# Designing an antibody Fv against a Corynebacterium helix-turn-helix protein

Target, a helix-turn-helix domain-containing protein from Corynebacterium: MPESPRSPRALYPAWPHDEHVINPAHEVVQRFARAVERLALRTSTSDVARACNLPVATVSSVVRGAAWPSTLTLAKLEHGTGHHLWRVREKKHRIPPQ

Starting Fv: VH: EVQLVQSGAEVKKPGESLKISCKGSGYTFTSFFIGWVRQMPGKGLEWMGIIDPEDSDSRYSPSFQGQVTISADKSISTAYLQWSSLKASDTAMYYCARLSTGLEGMKFWGQGTLVTVSS VL: DIVMTQSPDSLAVSLGERATINCKSSQSFDKNHPETNYLAWYQQKPGQPPKLLIYWVSTRASGVPDRFSGSGSGTDFTLTISSLQAEDVAVYYCQQSQFSPPTFGQGTKVEIK

Backbone model:
């Protein structure tokens, strides 16, 4: 599957509600973006940004798909909101555990 | 095509109850929030509140908290706005609207329901 | 609540001339990345629901003519109609949804002079 330097919105026009996200890594990021979007709708984008000590533009970028979020941004969003937003597959070990 | 169809105009007396509806079609109803907007005669637009149809979680503007109830029945793709005891000051046009992707605002609107409350 | 104050309340403009509507917020929005702000403009004609024109300050909704444009940052936002047409007679509302609760401006009525 292609790794594009293009933004989520450029690859997926309906982001974060695009039904054609087949790439497993992209799909996880879309789920994260939807979770952030729901929190922002229940409160506000400003409230989410303040809770996470992030710029509003950064929170907006995650929801809109303006860029692929950094791992630090993802961590700040989970810590600041107190929600488990990032979900990784755990049923298969393609690299065996120790 | 996305459509929001609201219930018809209502003429009521103070103290009566009322429940008006907003039926969504042409999209997956539970995937988007529904908002309600009031417009009193000759006045501007007022945001009342929203509901997540998936779990019926609702949130209200402070001005409307405790004044109305927003609900949804996802089995029939319908959102509701409800009063237990109408006042003359509730006379207004009421719109439902679907929030667009990426917090783009309210792109899809119902046709409005005129509620008239007179003594 | 964030108060959005529009000016003027009413505006009369000759056909083909520029119409400018201002919207001022009681709270500052981001000045460095203005396109990230949740500021929208709606058009409402008599007997009709509002129609979304502009979102994210300056992005036109699909099907909205090029003569409509939005701009601004901080506390000051503007809707511009570059060449007023007969069908543009309406009331225009700004709306913020960045702070809770979302709030509308009081509206600006645009008429043909």
């Amino acid at each position: 599957m292609p790794e594009s330097p293009r933004s989520p919105r450029a690859l997926y026009p309906a982001w974060p509600h695009d039904e054609h996200v087949i790439n497993p890594a992209h799909e996880v990021v879309q789920r994260f973006a939807r979770a952030v979007e729901r929190l922002a709708l229940r409160t506000s984008t400003s409230d989410v940004a303040r809770a996470c000590n992030l710029p509003v533009a950064t929170v907006s970028s995650v929801v809109r798909g303006a860029a692929w979020p950094s791992t630090l941004t993802l961590a700040k969003l989970e810590h600041g909101t107190g929600h488990h937003l990032w979900r990784v597959r755990e049923k298969k070990h393609r690299i065996p555990p120790q | 095509e996305v459509q929001l169809v609201q219930s018809g105009a209502e003429v009521k007396k103070p103290g009566e109850s009322l429940k008006i509806s907003c039926k969504g079609s042409g999209y997956t109803f539970t995937s988007f929030f529904i908002g309600w907007v009031r417009q009193m005669p000759g006045k501007g637009l007022e945001w009342m509140g929203i509901i997540d149809p998936e779990d019926s979680d609702s949130r209200y503007s402070p001005s409307f908290q405790g004044q109305v109830t927003i609900s949804a029945d996802k089995s029939i793709s319908t959102a509701y706005l409800q009063w237990s005891s109408l006042k003359a000051s509730d006379t207004a046009m009421y719109y439902c609207a679907r929030l667009s992707t990426g917090l783009e605002g309210m792109k899809f609107w119902g046709q409005g329901t005129l509620v008239t409350v007179s003594s | 609540d964030i108060v959005m104050t529009q000016s003027p309340d009413s505006l009369a403009v000759s056909l083909g001339e520029r119409a400018t509507i201002n919207c001022k917020s009681s709270q500052s929005f981001d000045k460095n990345h203005p396109e990230t702000n949740y500021l929208a403009w709606y058009q409402q004609k008599p007997g009709q629901p509002p129609k979304l024109l502009i979102y994210w300050v300056s992005t036109r909704a699909s099907g909205v003519p090029d003569r409509f444009s939005g701009s601004g940052s901080g506390t000051d936002f503007t809707l511009t109609i570059s060449s007023l047409q007969a069908e543009d007679v309406a009331v225009y509302y700004c709306q913020q949804s960045q702070f809770s609760p979302p709030t509308f401006g009081q509206g600006t009525k645009v008429e043909i002079k």

The site is mostly helical. Target L41 and V63 offer hydrophobic surface beside the charged E37, R38 and R42, with H17 in a nearby loop. In the starting design, heavy chain (HC) residues F33, I50, L99 and L103 gather around L41, while HC D52, D55 and D57 form salt bridges to R42. The light chain (LC) covers target S44 to S46, V56, A57, S60 and R64.

Binder residues carry an HC or LC label and are numbered sequentially along each chain. All structures are predictions, and changes in binding are computed from them rather than measured. Each variant is compared with the baseline, the best design so far.

## 1. HC S31L/F33Q/D57Q/L103N

HC S31L/F33Q/D57Q/L103N is predicted to bind far worse and is dropped. Its pose is uncertain, so only the old contacts offer clues. HC F33 and L103 both lie against target L41, and HC D57 pairs with target R42. Amides at these positions plausibly give up hydrophobic cover and charge pairing together.

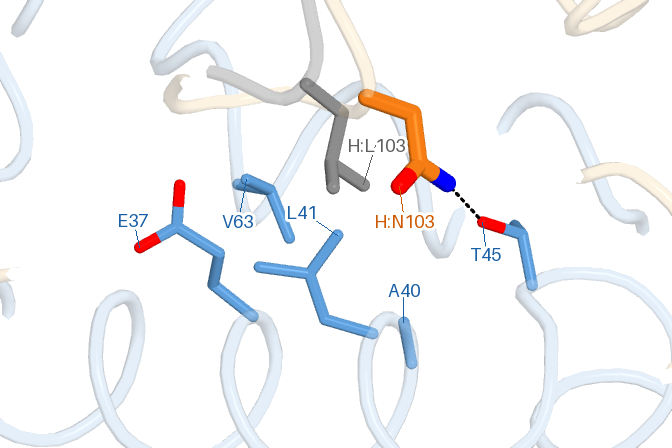
HC L103N, with the old side chain in gray, the new one in orange, and target E37, L41 and V63 among the residues in blue. Each close-up shows one of several predicted models, with close polar atoms joined by dashes; only those that persist from model to model count as bonds in the text.

## 2. HC T30W/T101Y, LC W56E/Q98V

With HC T30W/T101Y and LC W56E/Q98V, computed binding goes down sharply, and no reliable complex emerges. In the baseline, HC T30 grazes target R38 and HC T101 rests on target H17, where large rings may not fit. The variant also removes the LC W56 ring from target R64 and alters LC Q98, whose backbone bonds to target S44 and S46. Any of these could contribute.

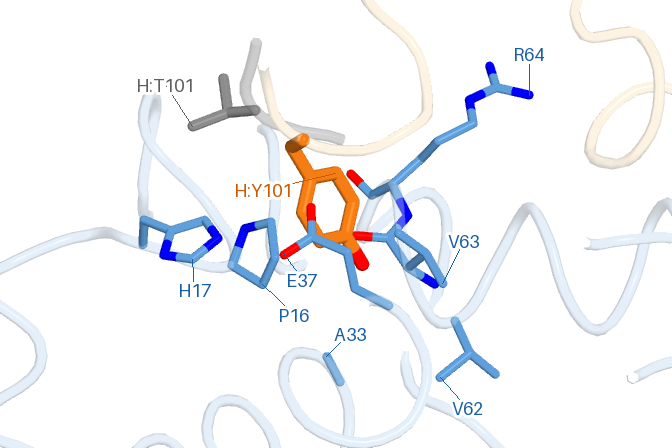
HC T101Y near target P16, H17 and E37, with the variant overlaid on the earlier design's pose.

## 3. HC R59E, LC T36I

The pair HC R59E and LC T36I ranks far worse. HC R59 originally lies along target R42, and LC T36 against target A57. A glutamate near an arginine looks attractive, but HC D52, D55 and D57 already surround that residue, and another acid might repel them. This is a guess, since the variant cannot be placed with confidence and the bulkier isoleucine could also be responsible.

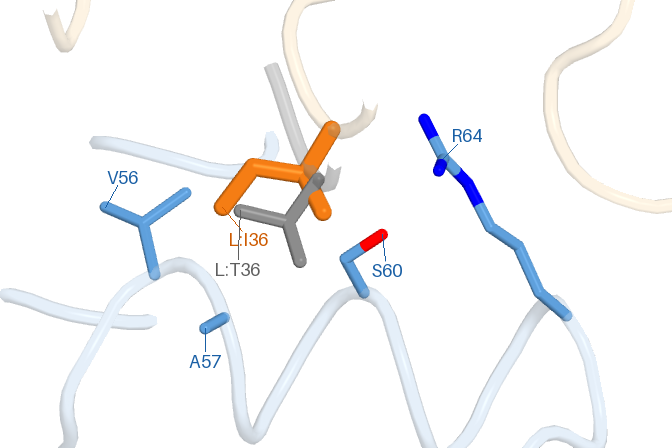
LC T36I beside target V56, A57, S60 and R64.

## 4. HC S31R/F33H/L99T, LC S100R

Computed binding goes far down for HC S31R/F33H/L99T with LC S100R, and the new contacts cannot be trusted. HC F33 and L99, both in contact with target L41, become more polar. HC S31R also puts a positive charge at a position near target R38. Poorer hydrophobic packing and charge repulsion are both reasonable suspects.

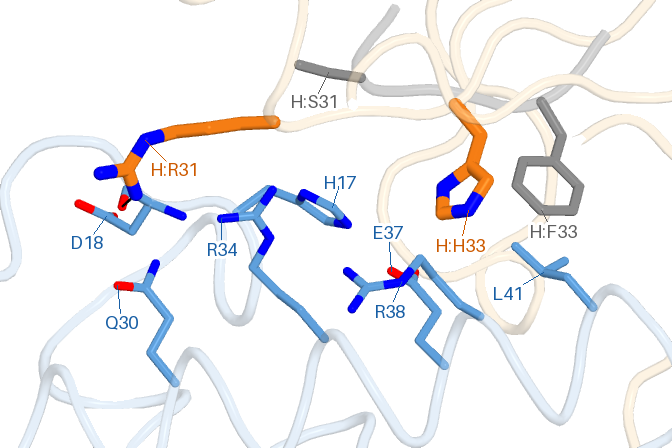
HC S31R/F33H with target H17, E37, R38 and L41.

## 5. HC F33V/T101I/L103A, LC E35S

HC F33V/T101I/L103A with LC E35S ranks about level with the baseline and is not kept. HC A103 loses the leucine's contacts with target E37, L41 and V63, but HC I101 takes over those same residues. HC V33 still reaches target L41, and the backbones of HC S31 and LC S35 gain hydrogen bonds to target R38 and R64, respectively. The hydrophobic patch can apparently be covered from another position in the loop.

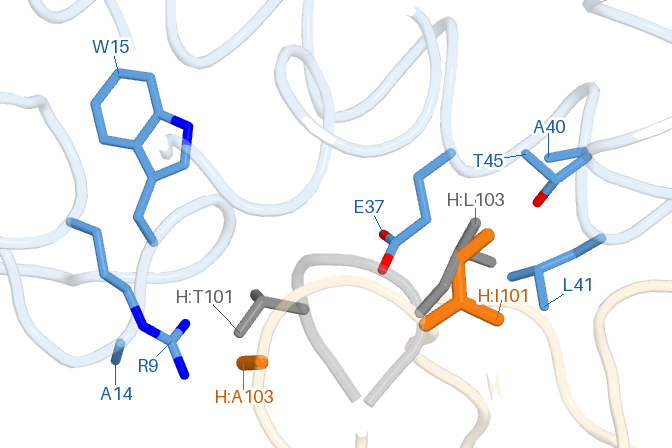
HC T101I/L103A near target R9, E37 and L41, with the old binder overlaid on the new pose.

## 6. HC D52Y/T101I/G102D/L103Y

HC D52Y/T101I/G102D/L103Y is predicted to bind far worse, with no dependable pose. Replacing HC D52 removes the charge that pairs with target R38 and R42. HC G102, whose backbone bonds to target E37, becomes an acid that may repel that glutamate. HC T101I also appears in the neutral variant 5, but here it shares the loop with a bulky tyrosine, so crowding is possible.

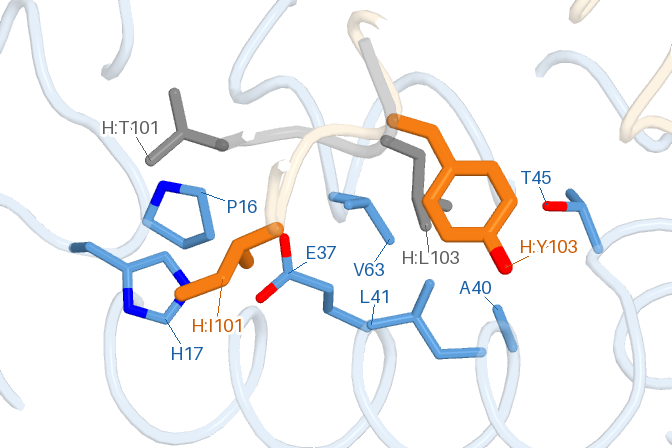
HC T101I/L103Y near target H17, E37, L41 and V63, with the variant superimposed on the earlier design's pose.

## 7. HC R59Q, LC Q98E

Combining HC R59Q with LC Q98E sends computed binding steeply down and leaves the binding mode unresolved. In the baseline, HC R59 contacts target R42, while LC Q98 sits against target V56 and bonds through its backbone to target S44 and S46. A charge beside the valine may be costly, though the old contacts do not clearly explain so large a loss.

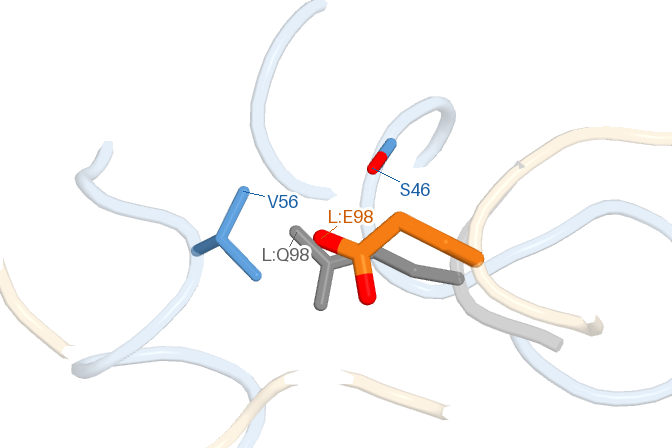
LC Q98E next to target S46 and V56.

## 8. HC L103I, LC F99M

HC L103I with LC F99M leaves computed binding about unchanged, and the starting design remains the baseline. HC I103 keeps no stable hold on target E37, L41 or V63, and LC M99 only brushes target S46, where the phenylalanine makes full contact. The contacts do not explain why these losses cost so little.

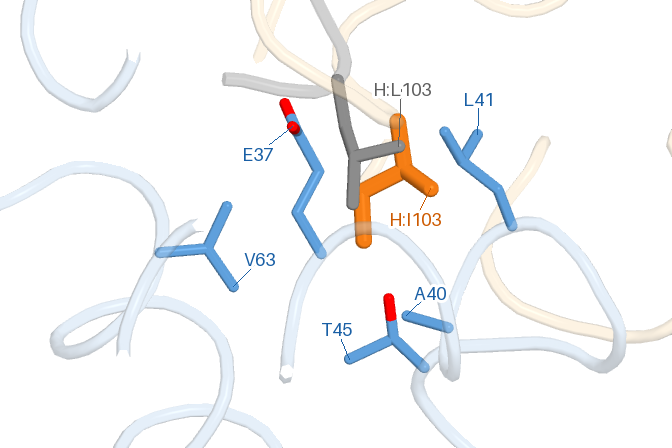
HC L103I with target E37, A40, L41 and V63.

## 9. HC F33L, LC Y38E

HC F33L with LC Y38E is predicted to bind far better and becomes the baseline. HC L33 keeps the contacts with target R38 and L41 but leaves R42, against which HC I50 and D52 now settle. The HC S31 backbone also gains a hydrogen bond to target R38. The smaller side chain may let its neighbours approach the arginines more closely.

LC E38 exchanges the tyrosine's packing and its hydrogen bond to target S60 for a hydrogen bond to target T45, and LC T36 comes away from target A57. Neither mutation is tested alone, so the gain belongs to the pair.

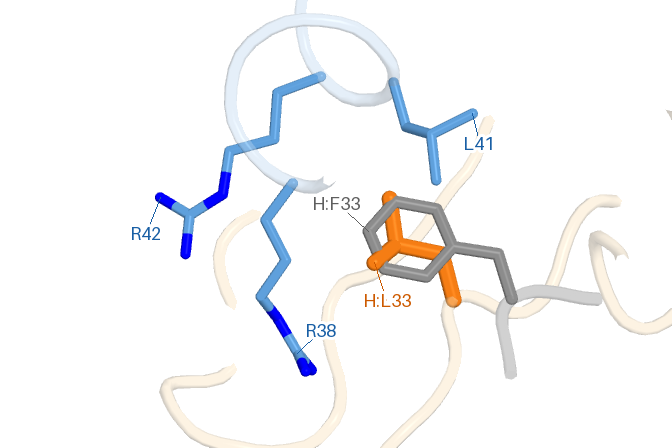
HC F33L beside target R38, L41 and R42.

## 10. HC L103Q, LC F99L

Against the new baseline, HC L103Q with LC F99L ranks far worse. HC Q103 still touches target L41 but loses V63, whereas LC L99 preserves the contact with target S46. Elsewhere, HC R59 moves off target R42. Since isoleucine at HC 103 loses contacts at little cost in variant 8, the trouble may be a polar amide on hydrophobic surface, although the LC mutation cannot be ruled out.

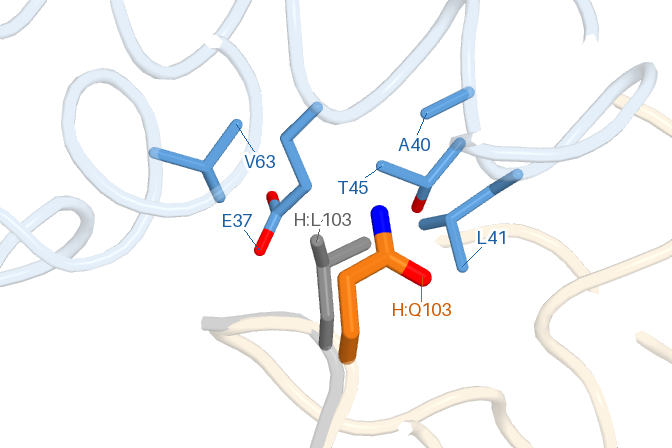
HC L103Q with target E37, L41 and V63.

## 11. HC D52Q/L99F

Computed binding goes down with HC D52Q/L99F. Neutral HC Q52 cannot make the aspartate's salt bridges to target R38 and R42. The backbone bonds from HC T30 and S31 to target R38 disappear too, as does the bridge from HC D55 to target R42. HC F99 still meets target L41, so the disrupted polar network is the likelier cause.

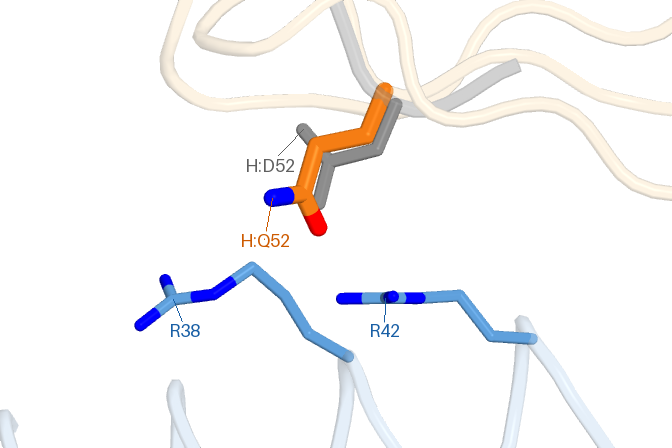
HC D52Q beside target R38 and R42.

## 12. HC L33F/L103G

HC L33F/L103G is predicted to bind worse. The restored phenylalanine touches target R42 again and HC I50 loses that contact, reversing a shift seen in variant 9. HC G103 has no side chain to cover target L41 and V63. New contacts from HC T101 to target P16 and E37 apparently do not compensate.

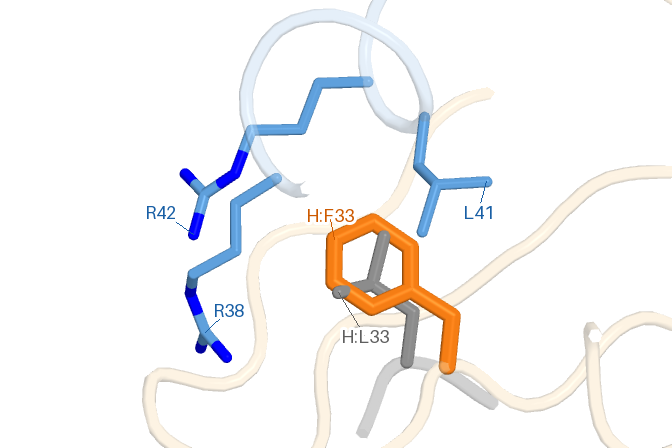
HC L33F with target R38, L41 and R42.

## 13. HC L33I/D55E

HC L33I/D55E ranks about the same and is not carried forward. HC I33 meets target R38 and L41 just as leucine does. HC E55 loses the salt bridge to target R42 and HC R59 stops packing there, while LC T36 regains target A57. This suggests that the bridge from HC 55 is dispensable in this setting.

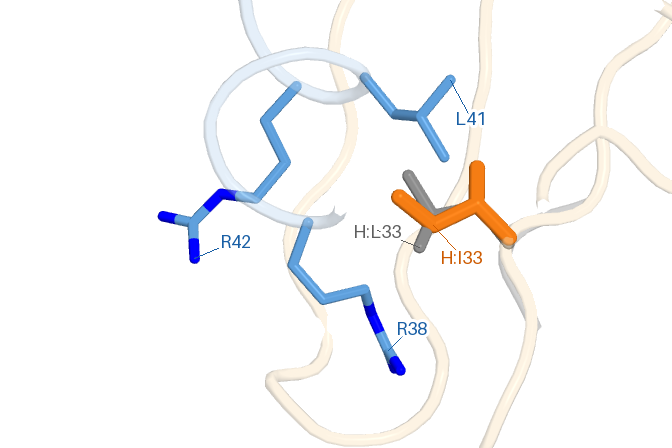
HC L33I near target R38, L41 and R42.

## 14. HC L99P/T101S

With HC L99P/T101S, computed binding goes up, and both mutations enter the baseline. HC P99 touches target L41 more lightly than leucine does, HC S101 stays against target H17, and HC I50 loses target R42. These contacts do not account for the gain. Proline restricts the backbone and might favor a suitable CDR-H3 shape, but its effect is not separated from the serine's.

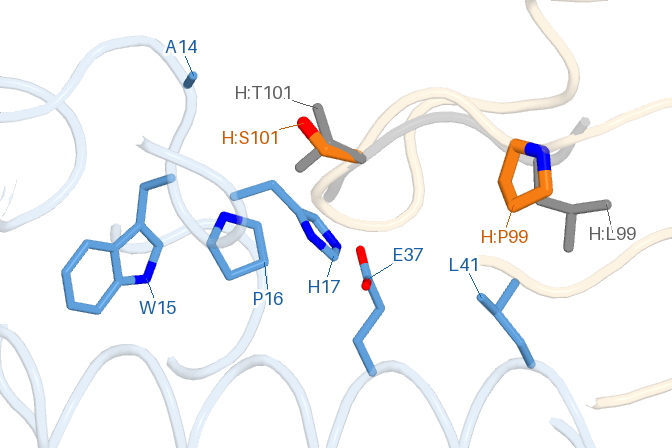
HC L99P/T101S with target A14, W15, H17 and L41.

## 15. HC S100G/M106L, LC T36S/E38N

HC S100G/M106L with LC T36S/E38N ranks better and is kept. Where LC T36 only skims the target, LC S36 lies against target A57 and bonds through its backbone to target S60. The neighbouring LC E35 backbone gains a bond to target R64. LC N38 retains the hydrogen bond to target T45, so that bond needs no charge.

HC G100 just grazes target E37, and HC L106 makes no lasting contact. A closer fit of CDR-L1 is the most visible explanation, though the HC mutations could act indirectly.

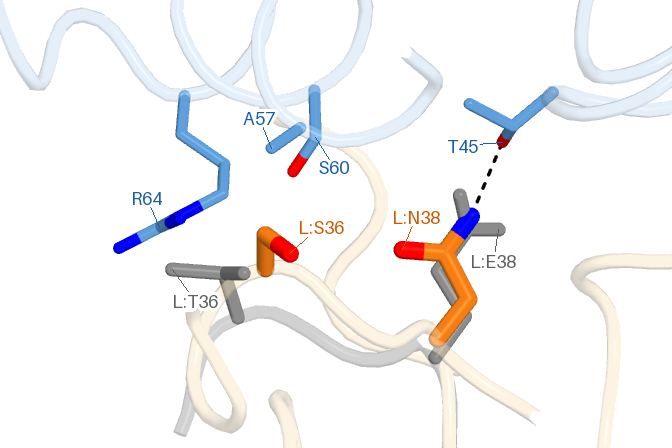
LC T36S/E38N beside target T45, A57, S60 and R64.

## The final design

Variant 15 is the best overall and is predicted to bind far better than the start, with a confidently modelled interface. It carries HC F33L/L99P/S100G/T101S/M106L and LC T36S/Y38N.

Final Fv: VH: EVQLVQSGAEVKKPGESLKISCKGSGYTFTSFLIGWVRQMPGKGLEWMGIIDPEDSDSRYSPSFQGQVTISADKSISTAYLQWSSLKASDTAMYYCARPGSGLEGLKFWGQGTLVTVSS VL: DIVMTQSPDSLAVSLGERATINCKSSQSFDKNHPESNNLAWYQQKPGQPPKLLIYWVSTRASGVPDRFSGSGSGTDFTLTISSLQAEDVAVYYCQQSQFSPPTFGQGTKVEIK

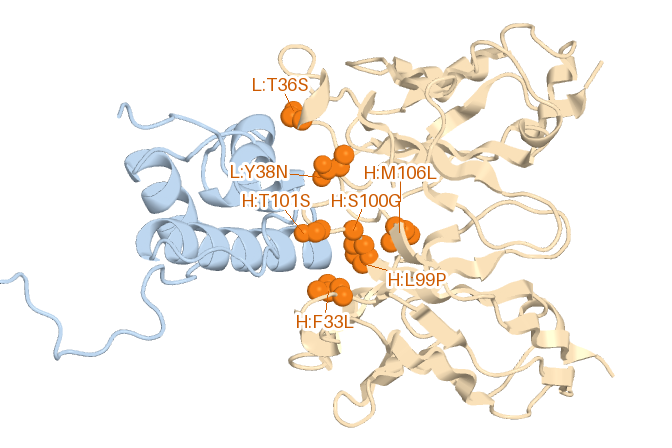
The final complex, with the target in pale blue, the binder in pale orange and the side chains that differ from the start as orange spheres.

## What this target wants from a binder

Around target L41 and V63, the predictions favor moderately sized aliphatic side chains. The best design has leucine at HC 33 and 103, and isoleucine is tolerated at each in the combinations tried. They also favor a compact CDR-H3: HC P99 contacts target L41, HC S101 bonds to the backbone of target A14 and W15, and the HC G102 backbone bonds to target E37.

Target R38 and R42 are best met by acids, especially at HC 52 and 57, with backbone bonds from HC T30 and S31 in support. On the other side of the site, the predictions favor small polar residues at LC 36 and 38, facing target S60 and T45. LC W56 stays against target R64, and LC Q98 against target S44, S46 and V56.

The changes to avoid are polar side chains at HC 33 or 103, loss of the acid at HC 52, and probably large rings at HC 101 or 103. Every variant that replaces HC R59 or LC Q98 also ranks far worse. Because all these mutations come in groups, the predictions support the combinations more firmly than any single substitution.